The target is the sulfurtransferase complex subunit TusB from a Pseudomonadales bacterium.

Target sequence: MSTLHIINKQLPAQGLSACLRVMRPGDAILLIEDGVYLCATEPIAALPDTVHCHVLQEDLQARGLALPVAADNCQMVNYTGFVTLVCSHSRSLGWC

Starting nanobody sequence: DVQLVESGGGVVQPGGSLRLSCVASGYDFSLMRMGWYRQAPGKEREKVAHIGTDGSTDYADSAKGRFTISRDESKNTVYLQMNSLRPEDTAAYYCRANPLNAIGPYWGQGTLVTVSS

Predicted starting complex, target first:
């Protein structure tokens, strides 16, 4: 069983740490809306190999952002990839 | 399926230069964020350089001013030009690809660089 953790706003450090503590191997993070600002943070950069971070390209573009090249552990997805990602996990949890 | 093949490693004296190449196949290269990593004996794998789909670059502090990452869209190839090499640059160098909509990154098998007098 795998969980997709959806973050749709910029969380304080405590909130992001809480998400990271409950993640299990096979879980993924998806950054959408204002959550896309998190893609270059230290906790995201330190994720173990068994946890993948994804960021929605359309939400970066809507904010005039590009995924920083230094954020190499965040994988870009477009809307097609977003649908595939959601369908490939057993459940989703929102972190607002 | 993405495949990454590194080449260009070898033995070089301190102060020398090497150019590493990584040929990517199995995906649209223009949608791949690319990078170079290295792992010295007994150490963790560490970032060296990254290049985005727009050509933007980022370098580890140990590489700044000496190494240059570049990409050639016509050859589906990413390069690492390494100048002013030092013994501490001795490592296995790995190509890494991060394609759009991929679940995770892809790694090459590595090419060995030895810097010794």

All structures and binding effects described here are computed rather than measured.

The R96Y/A102F variant's predicted affinity for the target falls sharply from that of the starting design, which remains the running best. Binder Arg96 forms a salt bridge with target Asp72 and hydrogen bonds to its backbone. Tyrosine cannot supply that charge, while phenylalanine adds bulk near target His54 and Gln75. Either swap could be responsible, since the variant cannot be placed reliably.

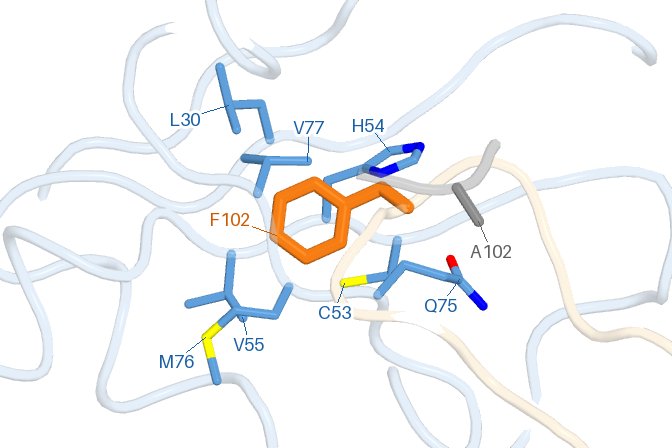
A102F overlaid on the earlier pose, with the old side chain gray, the new one orange and target residues, including His54 and Gln75, blue. Only one of the repeated predictions is pictured each time, with dashes for its possible hydrogen bonds; the description keeps to bonds found in a majority of the models.

The L31S/P99A/N101G/A102G variant's affinity is estimated to be far lower than that of the running best. Of the four binder residues, only Asn101 is well engaged, hydrogen bonding to target Met76 and Asn78. No dependable complex emerges, but adding two glycines and removing a proline may loosen CDR3.

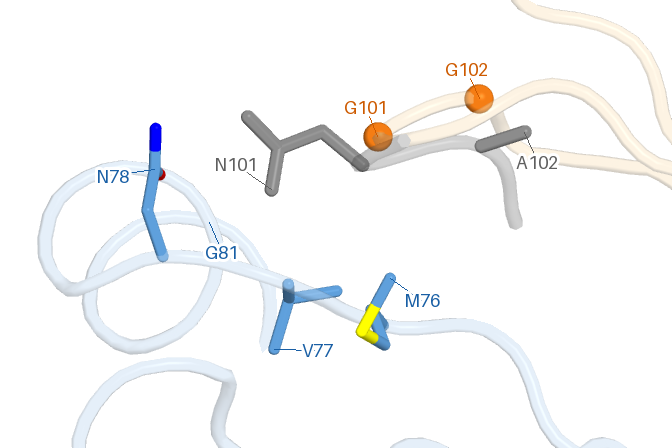
N101G and A102G beside target Met76, Asn78 and Gly81.

Incorporating R33Y, S56G, P99H and N101D is predicted to reduce affinity greatly. In the binder's CDR1, Arg33 hydrogen bonds to the target backbone at Pro68, Val69, Ala71 and Cys74. Tyrosine lacks arginine's multiple donors, a plausible cost, although the new contacts are unresolved and three other swaps accompany it.

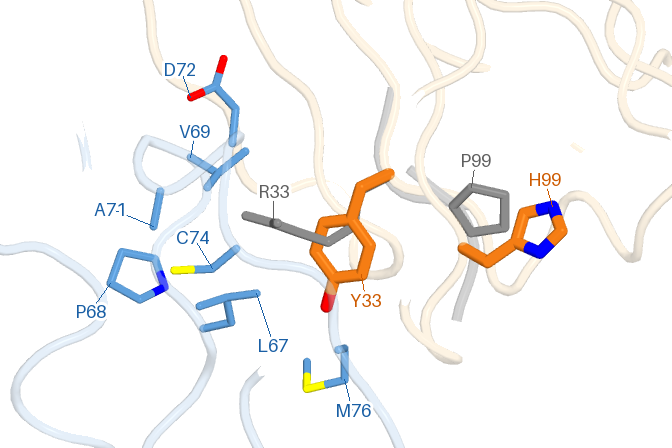
R33Y and P99H overlaid on the earlier pose near target Pro68, Ala71 and Met76.

Computational scoring of D58G/L100R places it far below the running best. Binder Asp58 in CDR2 rests against target Ala70, and binder Leu100 in CDR3 against target Met76 and Val77. The swaps remove one side chain and bring charge to a nonpolar patch, and the resulting orientation is uncertain.

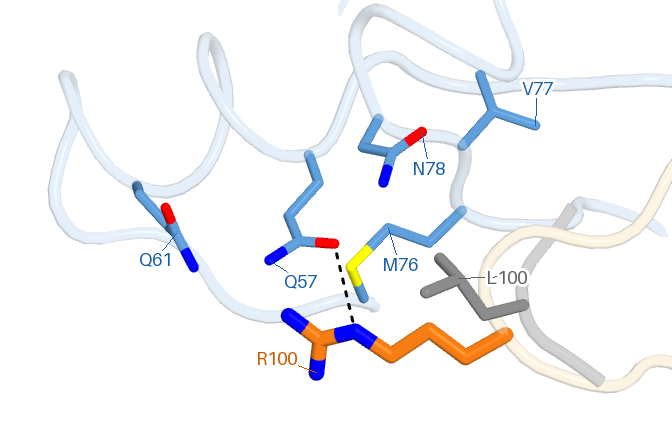
L100R beside target Gln57, Met76 and Val77.

The R33L variant's predicted affinity drops steeply, leaving no credible binding geometry. This swap isolates binder Arg33. Leucine could in principle still lie against target Leu67, but its side chain donates no hydrogen bonds, suggesting that arginine's hold on the loop backbone is what matters.

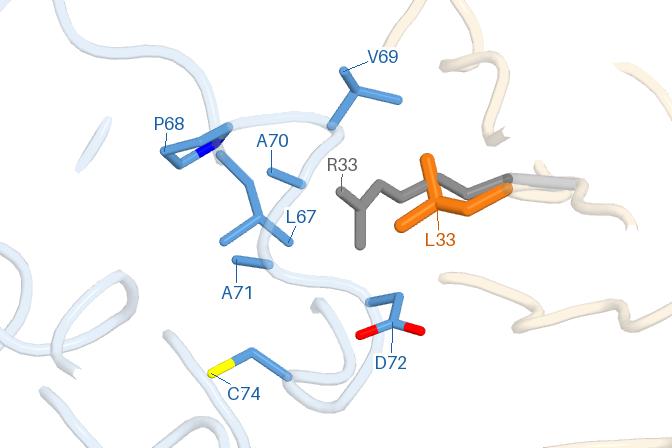
R33L overlaid on the earlier pose along target Leu67 to Asp72.

The S56I variant's affinity is estimated to be much lower than that of the running best. Binder Ser56 in CDR2 only grazes target Val69, and the variant has no settled placement, so the contacts do not explain the loss.

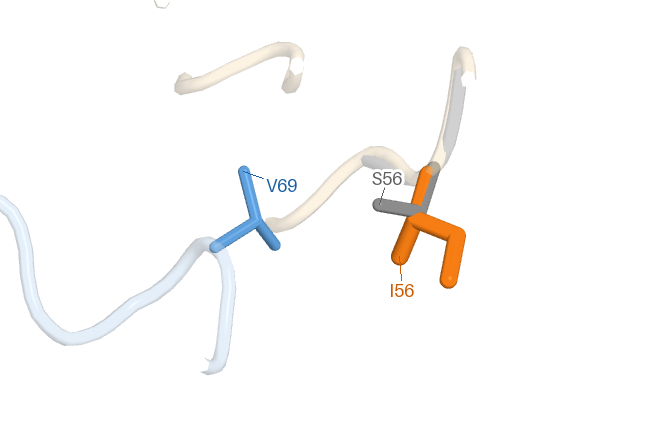
S56I overlaid on the earlier pose beside target Val69.

Incorporating G52S, R96H, N98V and P99L is expected to weaken binding severely. Three swaps affect marginal contacts, whereas R96H replaces the binder's charged partner for target Asp72 with a shorter, mostly neutral residue. Without a trustworthy structure, their contributions cannot be separated.

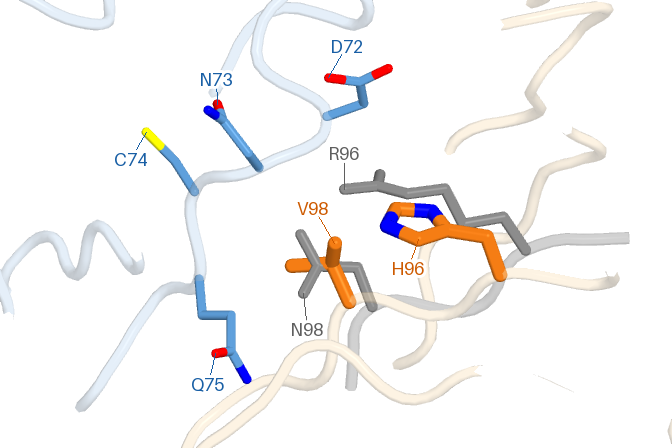
N98V and R96H near target Asp72 and Gln75.

Computational scoring puts R33F/D58S/L100D/I103V far below the running best. The binder loses Arg33's hydrogen bond donors, and a carboxylate replaces the leucine beside target Met76 and Val77. Both changes seem chemically unfavorable, though the new interface remains undefined.

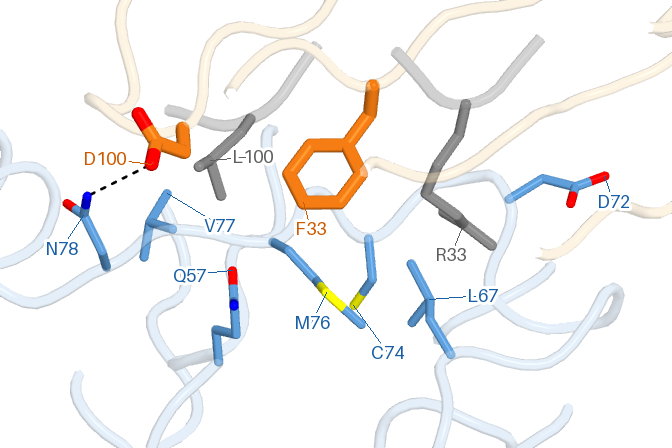
R33F and L100D with target Leu67, Met76 and Val77.

The S56R/N98Q/L100G/G104K variant's modelled affinity decreases greatly, and its position on the target is unclear. Glycine removes binder Leu100's nonpolar contact with target Met76 and Val77. The other swaps enlarge peripheral residues, two with added positive charge, and may also contribute.

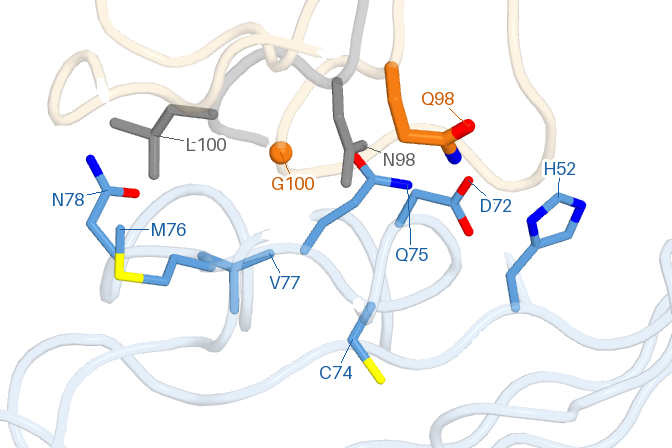
L100G and N98Q near target Gln75, Met76 and Val77.

The I103S variant's affinity is estimated to be far below that of the running best. Binder Ile103 in CDR3 only brushes target His52, His54 and Gln75, and no reliable complex explains the drop. Its hydrophobic bulk might support the shape of the binder's loop.

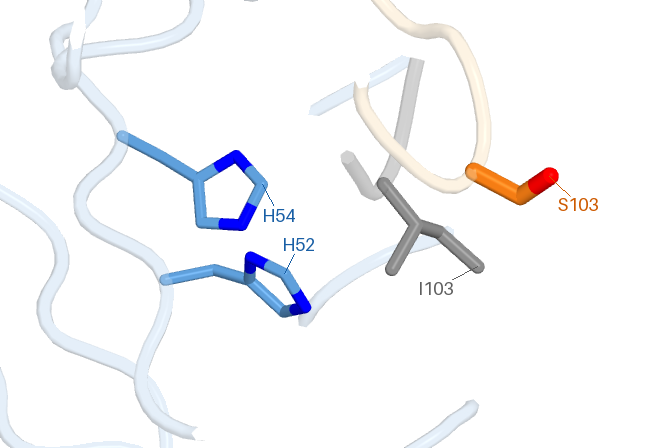
I103S overlaid on the earlier pose beside target His52 and His54.

Incorporating L100K, N101G, G104T and P105G is predicted to cut affinity heavily. Binder Leu100 and Asn101, which together engage target Met76 through Asn78, are both replaced. The new contacts are unknown, but poorer packing and a more flexible CDR3 are reasonable suspects.

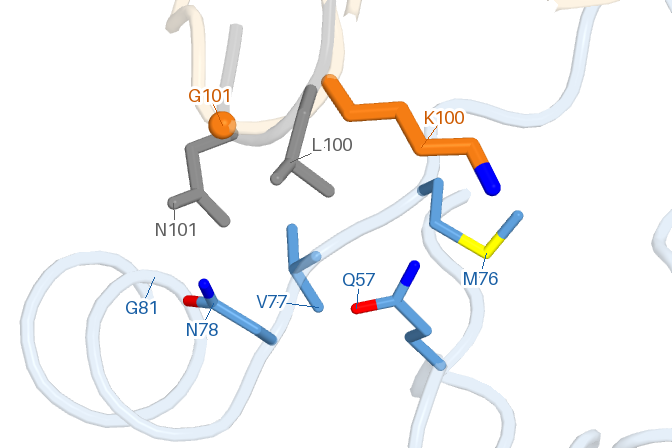
N101G and L100K overlaid on the earlier pose near target Met76 and Asn78.

Computational scoring of G52Y/D58E/P99A/I103Y leaves it far behind the running best. Tyrosines replace binder residues that lightly touch target Val69 and His54, while glutamate lengthens the side chain beside target Ala70. Crowding is possible, but there is no dependable geometry to confirm it.

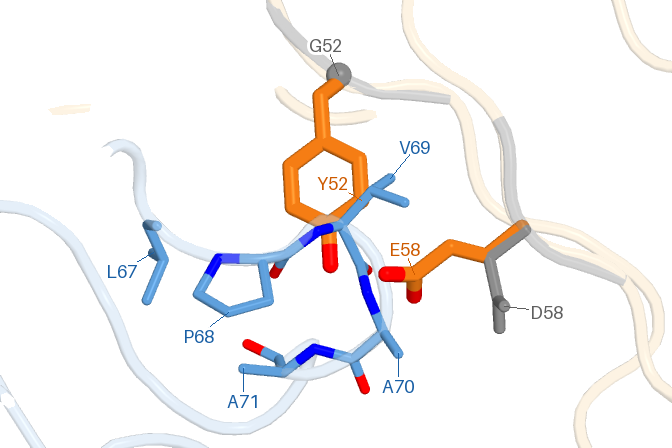
D58E and G52Y overlaid on the earlier pose near target Val69 and Ala70.

The N98E/G104L variant's predicted affinity increases, making it the running best. Two glancing CDR3 contacts become firmer: binder Glu98 lies against target Gln75, and binder Leu104 against target His52. Elsewhere, binder His50 gains a hydrogen bond to the backbone of target Val69, and binder Leu100 reaches target Asn78. The longer side chains probably fill unused space, though neither swap is isolated. Binder Arg96 loses its salt bridge to target Asp72, so that pairing appears dispensable here.

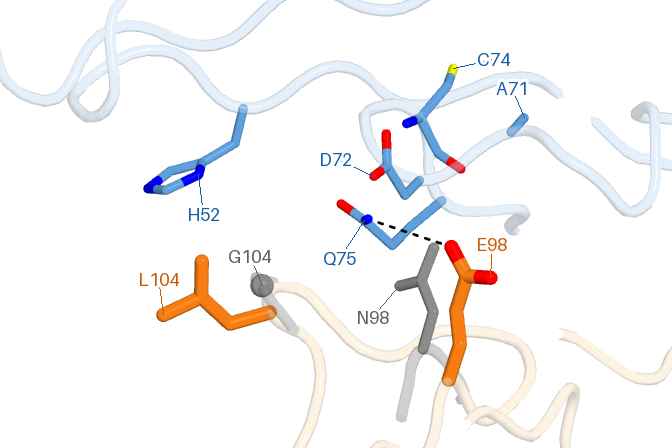
N98E and G104L with target His52 and Gln75.

The T57I/P99K/N101Y/L104P variant's affinity is estimated to be much lower than that of the new running best. Proline replaces the binder leucine touching target His52, and tyrosine replaces the asparagine bonded to target Asn78. Relocating a proline may also reshape CDR3, although the variant's arrangement is unresolved.

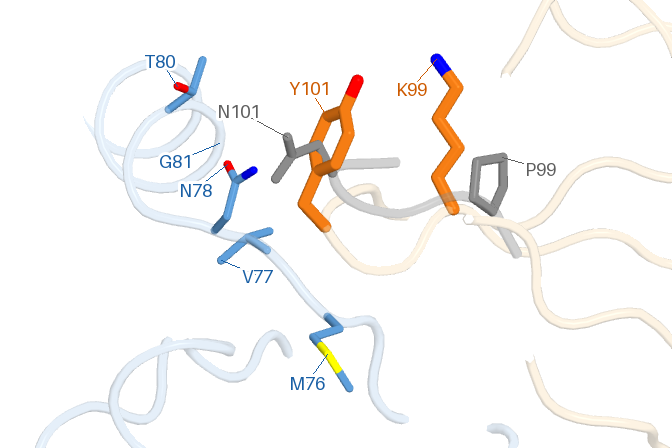
N101Y and P99K overlaid on the earlier pose near target Met76, Asn78 and Thr80.

Incorporating D58G alone is expected to reduce affinity sharply, and it yields no convincing complex. Glycine leaves the binder without a side chain against target Ala70 and frees the backbone, either of which could explain the loss.

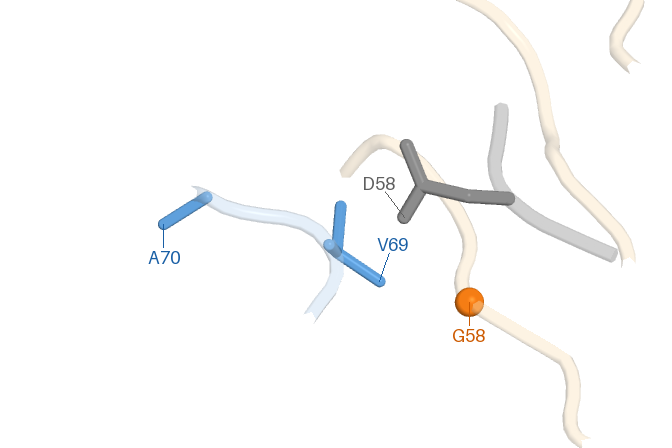
D58G beside target Val69 and Ala70.

Computational scoring of D58Y places it above the running best, and the swap is carried forward. Binder Tyr58 still meets target Ala70, and its ring plausibly suits that methyl group better than a carboxylate does. Binder Lys47 in the framework gains a salt bridge with target Asp72, and binder His50 a hydrogen bond to the backbone of target Ala70, while binder Glu98 loses its packing against target Gln75.

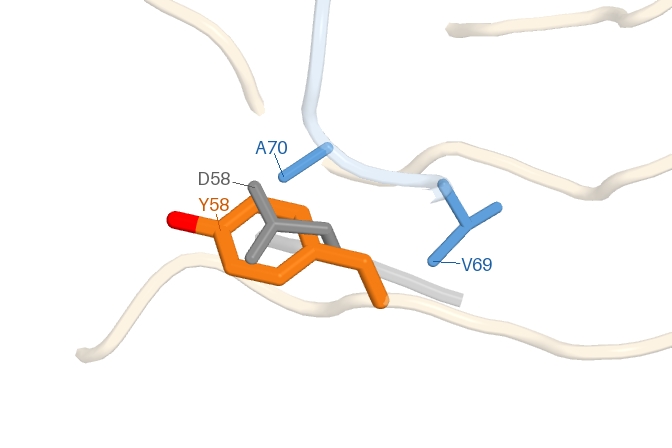
D58Y beside target Val69 and Ala70.

The H50R/S56D/P99T/N101D variant's predicted affinity rises, and this design becomes the running best. In CDR2, binder His50 bonds to the target backbone at Val69 and Ala70; the longer Arg50 bonds at Val69 and Ala71 and lies against target Asp72, where positive charge should be welcome. Binder Asp56 meets target Val69 more closely than serine does.

In CDR3, binder Thr99 forms a backbone hydrogen bond to target Gln75, perhaps helped by the removal of proline's constraint. Binder Asp101 gives up asparagine's bonds to target Met76 and Asn78 and rests against target Thr80, while binder Leu100 takes up a backbone bond with target Asn78 and touches target Gln57. Binder Glu98 also regains its packing. The gain cannot be assigned to any one swap.

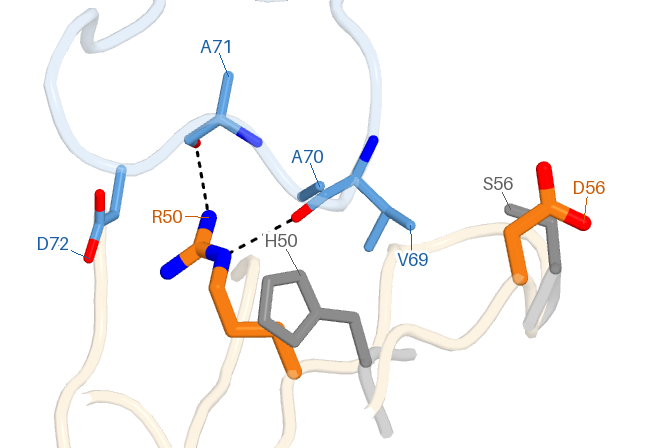
H50R and S56D along target Val69 to Asp72.

The R50V/L100F variant's affinity is estimated to be far lower than that of the running best. Binder Val50 loses both of arginine's hydrogen bonds and its contact with target Asp72. Binder Tyr37 also stops packing against that aspartate, and binder Arg33 shifts from target Leu67 to Val69. Binder Phe100 keeps leucine's contacts except target Val77, so R50V is the likelier cause, though it is not tested alone.

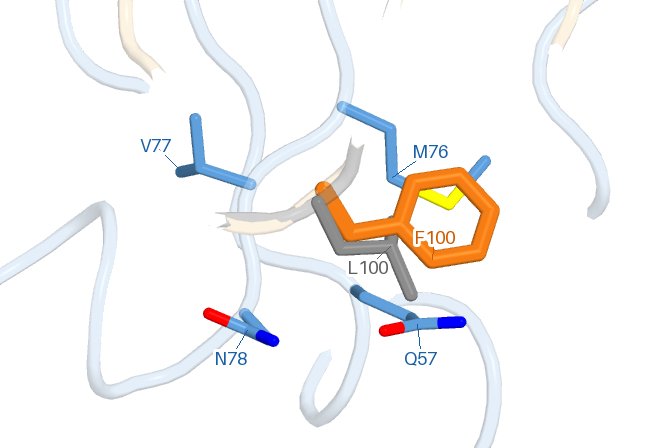
L100F among target Gln57, Met76, Val77 and Asn78.

The best design overall carries H50R, S56D, D58Y, N98E, P99T, N101D and G104L, and is predicted to bind far better than the start.

Final sequence: DVQLVESGGGVVQPGGSLRLSCVASGYDFSLMRMGWYRQAPGKEREKVARIGTDGDTYYADSAKGRFTISRDESKNTVYLQMNSLRPEDTAAYYCRAETLDAILPYWGQGTLVTVSS

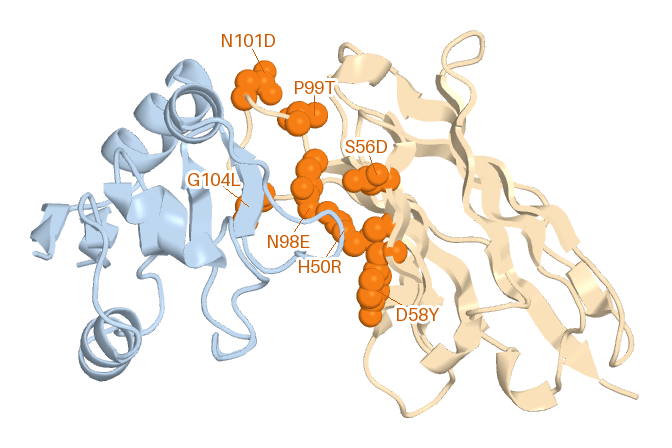
The final complex, with the target pale blue, the binder pale orange and side chains that differ from the start as orange spheres.

The predictions favor a binder that grips the target's Leu67 to Asp72 loop with long hydrogen bond donors. Binder Arg33, Arg50 and Arg96 engage its backbone, while binder Tyr37 and Lys47 pair with target Asp72. Binder position 58 does best with an aromatic ring against target Ala70, and position 56 accepts small polar residues near target Val69.

In CDR3, the predictions favor aliphatic side chains: Leu100 against target Met76 and Val77, Ile103 against target His54, Thr84 and Leu85, and Leu104, although its packing against target His52 is not evident in the final complex. Binder Glu98, Thr99 and Asp101 suit the polar surface at target Gln75 and Thr80, but are supported only in combination with other swaps. The clearest swaps to avoid are R33L, S56I, D58G and I103S, each predicted to be very costly alone. Combined swaps also argue, less firmly, against valine at binder position 50, replacing Arg96, and charge or glycine at position 100.